The target is the virulence transcriptional regulatory protein PhoP from Salmonella typhi.

Target sequence: MMRVLVVEDNALLRHHLKVQLQDSGHQVDAAEDAREADYYLNEHLPDIAIVDLGLPDEDGLSLIRRWRSSDVSLPVLVLTAREGWQDKVEVLSSGADDYVTKPFHIEEVMARMQALMRRNSGLASQVINISPFQVDLSRRELSVNEEVIKLTAFEYTIMETLIRNNGKVVSKDSLMLQLYPDAELRESHTIDVLMGRLRKKIQAQYPHDVITTVRGQGYLFELR

Starting minibinder sequence: SAREFIRLLRAEIRKTKDPEDARTLRRLLRQYQRALAAGDTARAQELLDEIYQYFMANHEKDR

Predicted starting complex, target first:
């Protein structure tokens, strides 16, 4: 069971989400604005956040961007009425991990929540060392030259997968299945957005390109 | 509870600017209340789902 933060300013929708998630056995904190969302995030340490974009005090994308810039890495699922591919790219570029379009069925929300949380399930305590890179599987942390790089849950999963397959091409389809194991098709550019964010974070700490795009095949982690 | 849902839905209907949407939501609310009064819990649940689907499709001001 999870502790879920719901951020939704509409009282009817907020009530719907809270009741349905509680009936499924989750603990739910329901915030009506960004200020309450920040309070619950810091005081209750939720496992996942569900964020509606239209908030009264701060736009939902702005809230997510601010969380990510403050090193908040919990999975974020966006609720959006926007259906355009450009809007979806903007949602993922903000640091959100997935989205659900309105109108939705609660079963879809729950399925996507569970997929996001499967990536955070604990592995046996183990460390993978490919110097100068180190992956702590129990803490789900990547470090370079002994300095932790703060990654979102999906960015970490991508990097762990690439490092486990050091020197081997990992296809976009394989990465999509690891991030979104439910058999729904995703636009392939989702992986490209996440990969770009991951590269940028690594390059801030290690100014060499260790992730190579192999056109038509996928992505490759290698040290030279 | 049903009481809390009805209270919240009435507040949303009062905020609804499109008169066709407001009329539709009022009609669905009346049907929901009749189902509750009749003890028809299956029908009440169907109407509850329909209200949320309609509301989400037509009342998004967050765009």
């Amino acid at each position: 069971m999870m502790r879920v933060l719901v951020v939704e300013d509409n009282a009817l929708l907020r009530h719907h989400l809270k009741v349905q998630l509680q009936d499924s056995g989750h603990q739910v904190d329901a915030a009506e604005d960004a200020r309450e969302a920040d309070y619950y995030l810091n005081e209750h340490l939720p496992d996942i956040a569900i964020v509606d974009l239209g908030l009264p005090d701060e736009d939902g994308l702005s809230l997510i961007r601010r969380w990510r810039s403050s090193d908040v890495s919990l999975p974020v699922l966006v609720l959006t009425a926007r259906e355009g591919w450009q809007d979806k790219v903007e949602v993922l570029s903000s640091g959100a991990d997935d989205y659900v379009t309105k109108p939705f069925h609660i079963e879809e929300v729950m399925a996507r929540m569970q997929a996001l949380m499967r990536r955070n399930s604990g592995l046996a305590s183990q460390v993978i060392n490919i110097s100068p890179f180190q992956v702590d599987l129990s803490r789900r942390e990547l470090s370079v030259n002994e300095e932790v790089i703060k990654l979102t849950a999906f960015e970490y999963t991508i990097m762990e997968t690439l490092i486990r397959n050091n020197g081997k091409v990992v296809s976009k389809d394989s990465l999509m299945l690891q991030l979104y194991p439910d058999a729904e098709l995703r636009e392939s550019h989702t992986i490209d957005v996440l990969m770009g964010r991951l590269r940028k974070k690594i390059q801030a700490q290690y100014p060499h390109d260790v992730i190579t795009t192999v056109r038509g095949q996928g992505y490759l982690f290698e040290l030279r | 509870s049903a009481r809390e849902f009805i209270r919240l839905l009435r507040a949303e209907i009062r905020k609804t600017k499109d008169p066709e949407d407001a009329r539709t939501l009022r009609r669905l609310l009346r049907q929901y209340q009749r189902a509750l009064a009749a003890g028809d819990t299956a029908r009440a649940q169907e109407l509850l789902d329909e209200i949320y689907q309609y509301f989400m499709a037509n009342h998004e001001k967050d765009r």

All structures and effects on binding here are a prediction model's guesses, presumably sensible but never measured.

Q: What happens when Y52I, Q53I and M56Y are made together in the binder's third helix?

A: Predicted affinity decreases sharply, and the starting design remains the running best. Ile52 touches the target's Leu13 instead of Leu12, Ile53 cannot make glutamine's hydrogen bond to the backbone of target Phe104, and Tyr56 puts a rigid ring where a flexible methionine lay against PhoP's Leu13 and Lys102 to Phe104. The binder also shifts position. Both the lost bond and the added bulk could contribute, but this mutant cannot separate them.

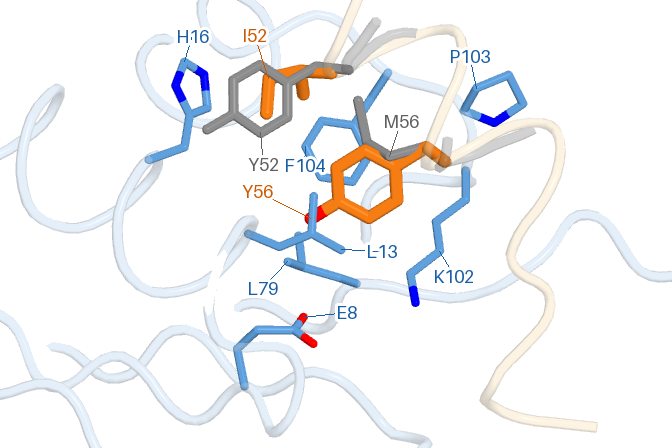
M56Y and Y52I, with old side chains in gray, new ones in orange, and target residues including Leu13, His16 and Phe104 in blue. Throughout, dashed lines are the polar contacts of just the one model drawn; only those that persist from model to model count as bonds in the text.

Q: How does the combination of Y52F, F55Y and D62R fare?

A: This mutant is predicted to bind worse than the start and is dropped. Phe52 leaves the target's Leu12 for Leu13 and Phe104, Tyr55 hydrogen bonds to target Asn10 but loses Leu13, and Arg62 removes a negative charge near target Asp52. The binder settles differently, and its Glu12 loses its own bond to Asn10. That rearrangement may outweigh the local gains.

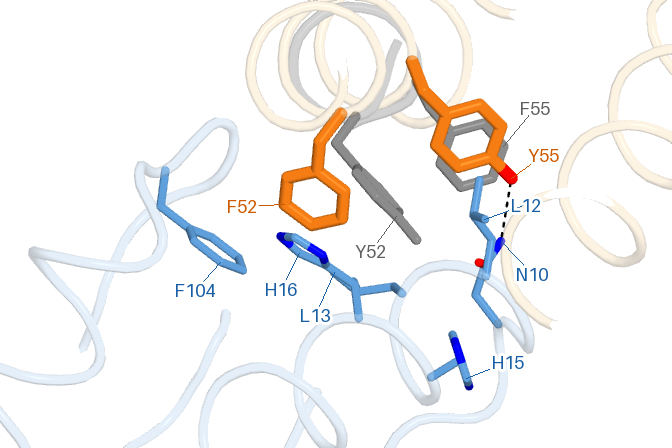
Y52F and F55Y, shown with target residues including Asn10, Leu12, Leu13 and Phe104.

Q: What does L48Y, in the third helix, do on its own?

A: Predicted affinity increases, making this the running best. Leu48 has no lasting contact with PhoP, whereas the longer tyrosine rests against the target's His16 and hydrogen bonds to it. The binder's Tyr52 also gains a bond to the backbone of target Leu12. A ring tipped with a hydroxyl suits a histidine, which is both flat and polar, so the gain probably comes from extending the interface.

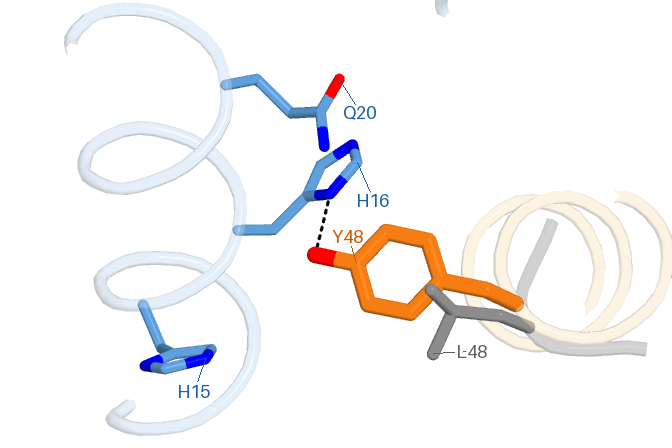
L48Y beside the target's His15, His16 and Q20 position.

Q: With Tyr48 in place, what is the effect of M56L?

A: The mutant is predicted to bind far worse, so Met56 stays. Leucine touches the same target residues as methionine, namely Leu13, Pro103 and Phe104. Elsewhere, binder Leu9 loses touch with target Leu12, and binder Gln53 gains a hydrogen bond to target His105. These contacts hardly explain so large a drop. Perhaps the slender methionine fits in a way that a branched side chain cannot.

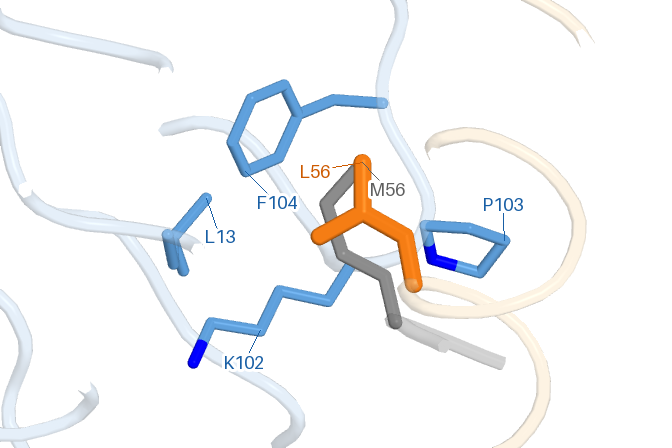
M56L among the target's Leu13, Lys102, Pro103 and Phe104.

Q: And Y52M, one helical turn away?

A: Predicted affinity increases greatly, and the edit joins L48Y in the running best. Met52 gives up tyrosine's hydrogen bond to the backbone of target Leu12, but still lies against Leu12 and His16 and now reaches PhoP's Leu13. The binder's His59 also gains a hydrogen bond to target Lys102. A flexible, nonpolar chain plausibly follows this leucine surface better than a tyrosine ring does.

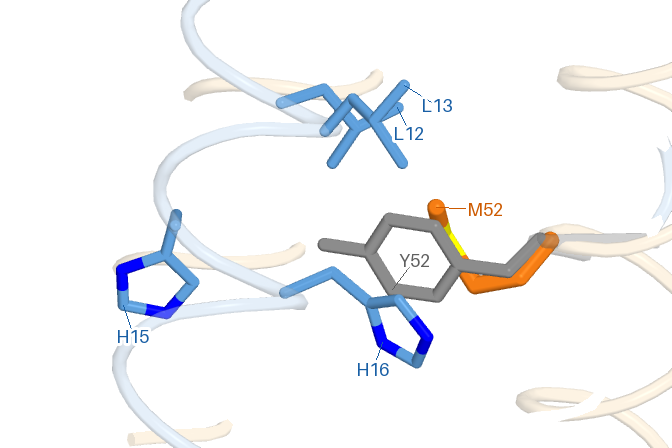
Y52M next to the target's Leu12, Leu13, His15 and His16.

Q: What comes of combining L8T, Q53W and R63N?

A: The result is a large decrease in predicted affinity, and none of the edits is kept. In the first helix, the smaller Thr8 no longer reaches target His15. Trp53 adds contact with target Pro103 but forfeits the backbone bond to Phe104. At the binder's tail, Asn63 loses arginine's salt bridges to PhoP's Glu8, Asp9 and Asp52, along with a bond to its Gly54 backbone. Taking a positive charge away from that acidic cluster looks costly, though any of the edits could be responsible.

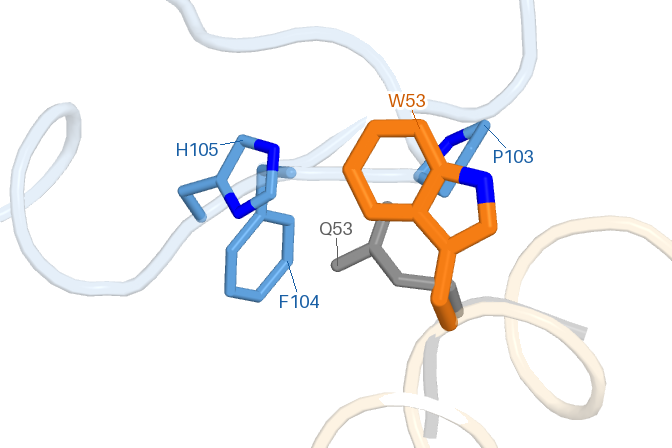
Q53W with the target's Pro103, Phe104 and His105.

Q: How do Q53M, F55W and K61A perform together?

A: Predicted affinity is about the same, so the running best stands. Met53 trades the backbone hydrogen bond for broader contact along the target's loop from Pro103 to His105. Trp55 keeps phenylalanine's contacts with target Asn10 and Leu12 and adds Leu13, while position 61 has no steady partner either way. The added nonpolar contact may be offset by lost hydrogen bonds, including those from binder His59 and Arg63.

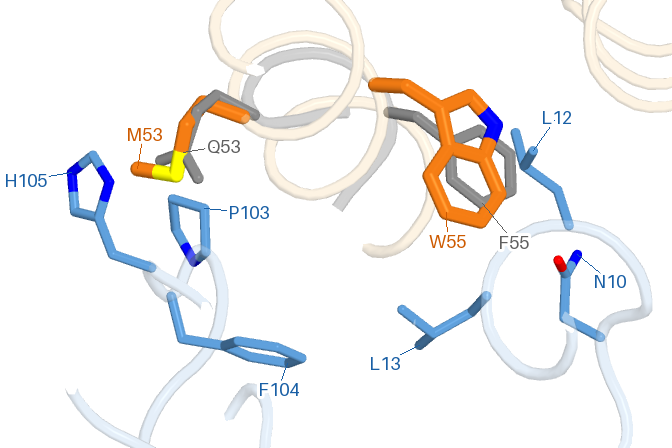
Q53M and F55W, with the target's Asn10, Leu12, Leu13 and Pro103 to His105.

Q: What if Q53M comes with A2T and A57P instead?

A: The mutant is predicted to bind about as well as the running best and is set aside. Met53 lies along the same target loop, and position 2 stays out of the interface. Pro57 touches target Pro103 just as alanine does. Proline often disrupts helices, but no net cost appears here, possibly because it sits late in the third helix.

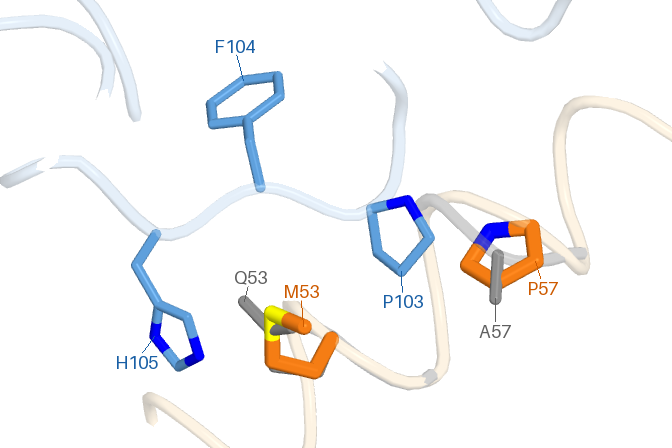
Q53M and A57P near the target's Pro103, Phe104 and His105.

Q: What about Q53M and F55W together with N58V?

A: This mutant is predicted to bind better, and all three edits enter the running best. Met53 again spreads along the target loop and Trp55 again adds target Leu13, but neither Asn58 nor Val58 steadily touches PhoP. The same pair made no net difference alongside K61A, so the gain seems to depend on adding Val58, keeping Lys61, or both. Direct contacts do not explain why.

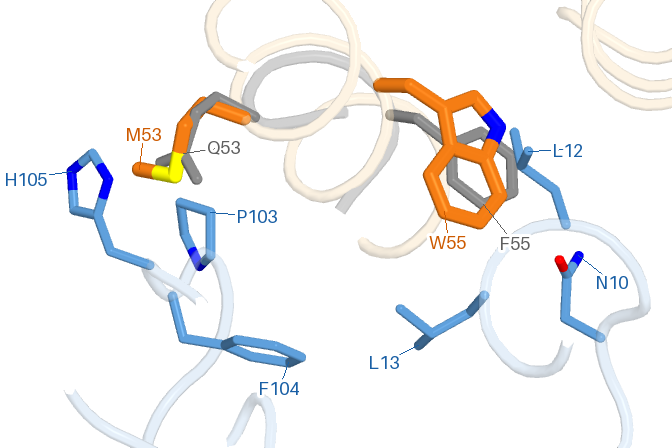
Q53M and F55W, shown with the target's Asn10, Leu12, Leu13 and Pro103 to His105.

Q: What does F5Y do in the first helix?

A: Predicted affinity hardly moves, and Phe5 is retained. Either ring leans on the target's Leu12, and the added hydroxyl finds no partner on PhoP, which probably explains the tie.

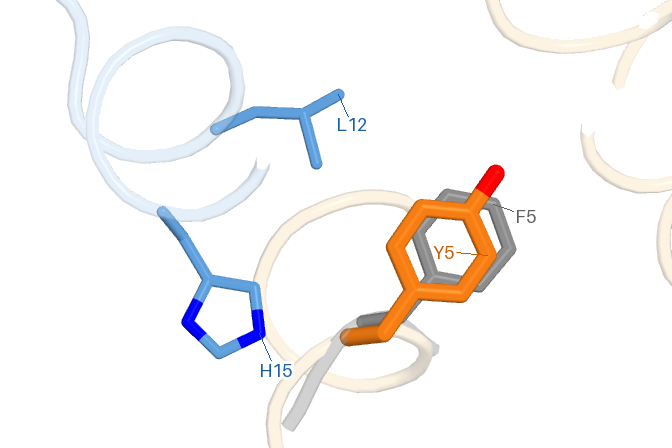
F5Y beside the target's Leu12 and His15.

Q: How about Q33K, in the second helix?

A: Binding is predicted to be much the same, so the edit is left out. Neither side chain makes a lasting contact with the target, and the new positive charge has no evident partner there.

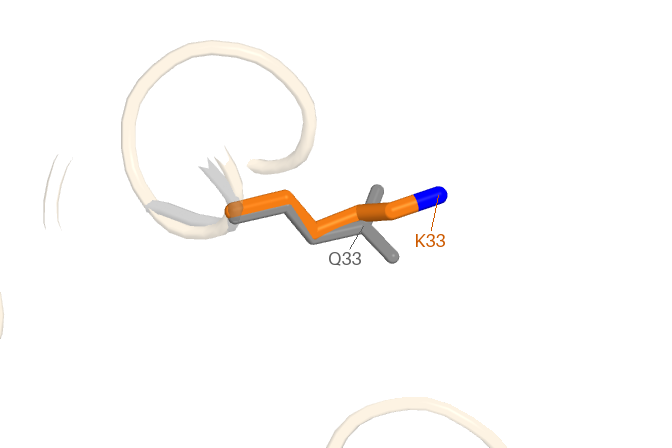
Q33K, with no target residue close enough to be drawn.

Q: What happens when M53Q restores the original glutamine?

A: Predicted affinity holds roughly level, and the running best keeps Met53. Glutamine regains its hydrogen bond to the backbone of target Phe104 and still touches His105, but gives up the broader contact with that loop. The two arrangements seem to be an even trade, suggesting that Met53 is not essential to the earlier gain.

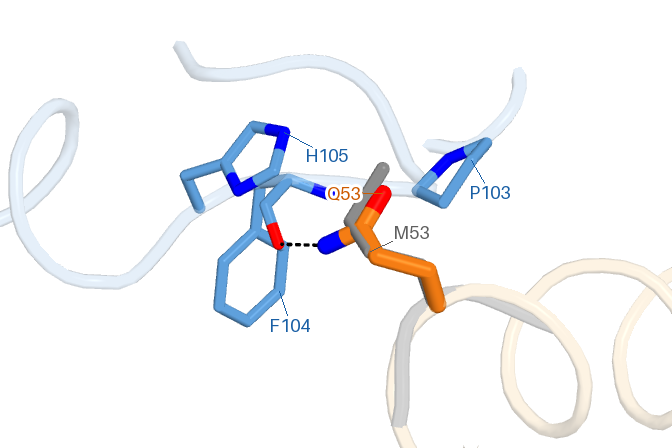
M53Q alongside the target's Pro103, Phe104 and His105.

Q: What is the effect of T16I, in a binder loop?

A: There is no appreciable change in predicted affinity, and Thr16 stays. The position lies outside the interface before and after, so a more hydrophobic side chain apparently has nothing on PhoP to engage.

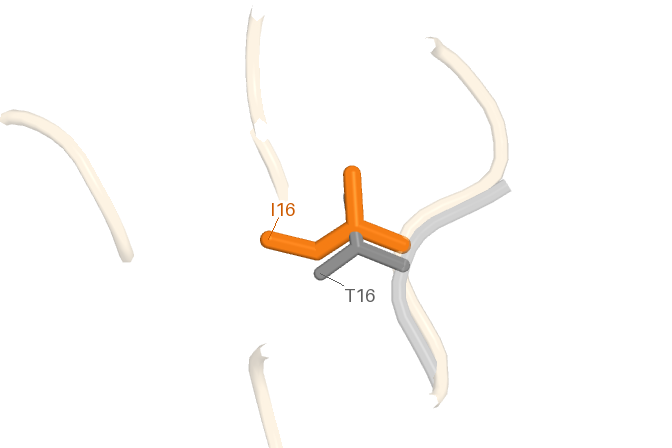
T16I, with no target residue near enough to appear.

Q: How does H59L, late in the third helix, fare?

A: It is predicted to bind about equally well and is not carried forward. His59 only grazes the target's Asn10, while leucine sits more firmly against it. A nonpolar chain may simply gain little from meeting a polar amide.

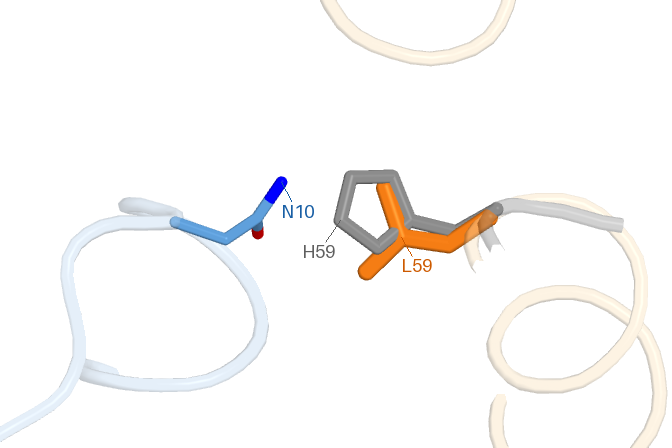
H59L next to the target's Asn10.

Q: What does D62N do near the binder's tail?

A: Predicted affinity is essentially unchanged, and the running best keeps Asp62. In the starting design this aspartate lies close to the target's Asp52, a possible repulsion. In the present background neither it nor asparagine makes a steady contact, so there may be little repulsion to relieve.

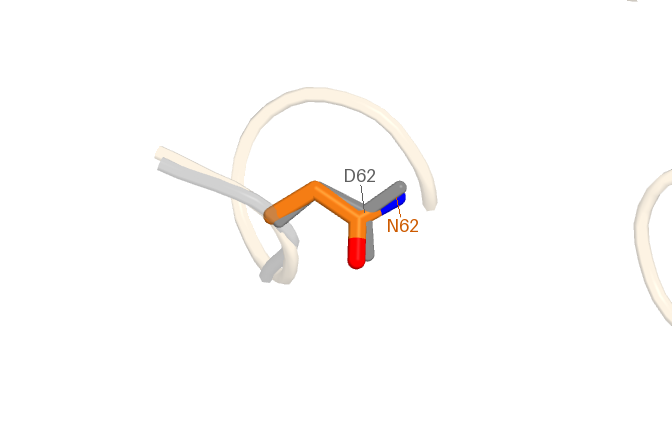
D62N, with no target residue within drawing range.

The best design overall carries L48Y, Y52M, Q53M, F55W and N58V. It is predicted to bind far better than the start, and its interface is modelled with confidence.

Final sequence: SAREFIRLLRAEIRKTKDPEDARTLRRLLRQYQRALAAGDTARAQELYDEIMMYWMAVHEKDR

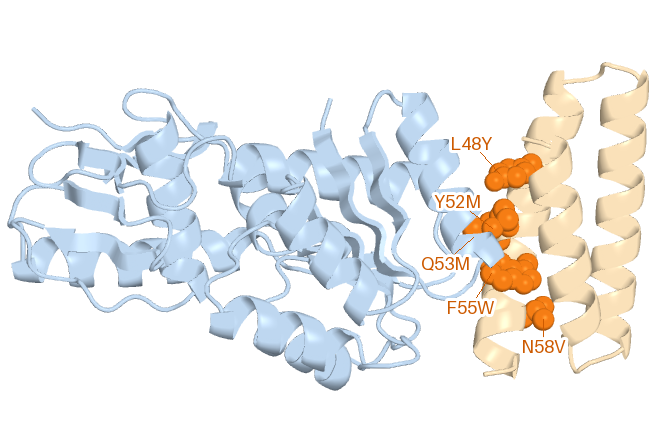
The final complex, with the target in pale blue, the binder in pale orange, and side chains that differ from the start as orange spheres.

The predictions favor a binder that covers PhoP's helical Leu12 and Leu13 and its loop from Lys102 to His105 with mostly nonpolar side chains. The clearest preferences on the binder are tyrosine at 48, reaching target His16, and flexible methionines at 52 and 56. Position 53 accepts glutamine or methionine, position 5 accepts phenylalanine or tyrosine, and tryptophan fits at 55, though its own contribution is not isolated. Around this core, the best design keeps binder Leu8 against target Leu12 and His15, binder Glu12 bonded to target Asn10, and binder Glu60 and Arg63 paired with the opposite charges of target Lys102 and Asp9.

The clearest edit to avoid is M56L. The predictions also disfavor the combinations that shift the binder's position, and the one that pairs Trp53 with a shorter residue at 8 and the loss of Arg63. Single edits away from the interface make little predicted difference.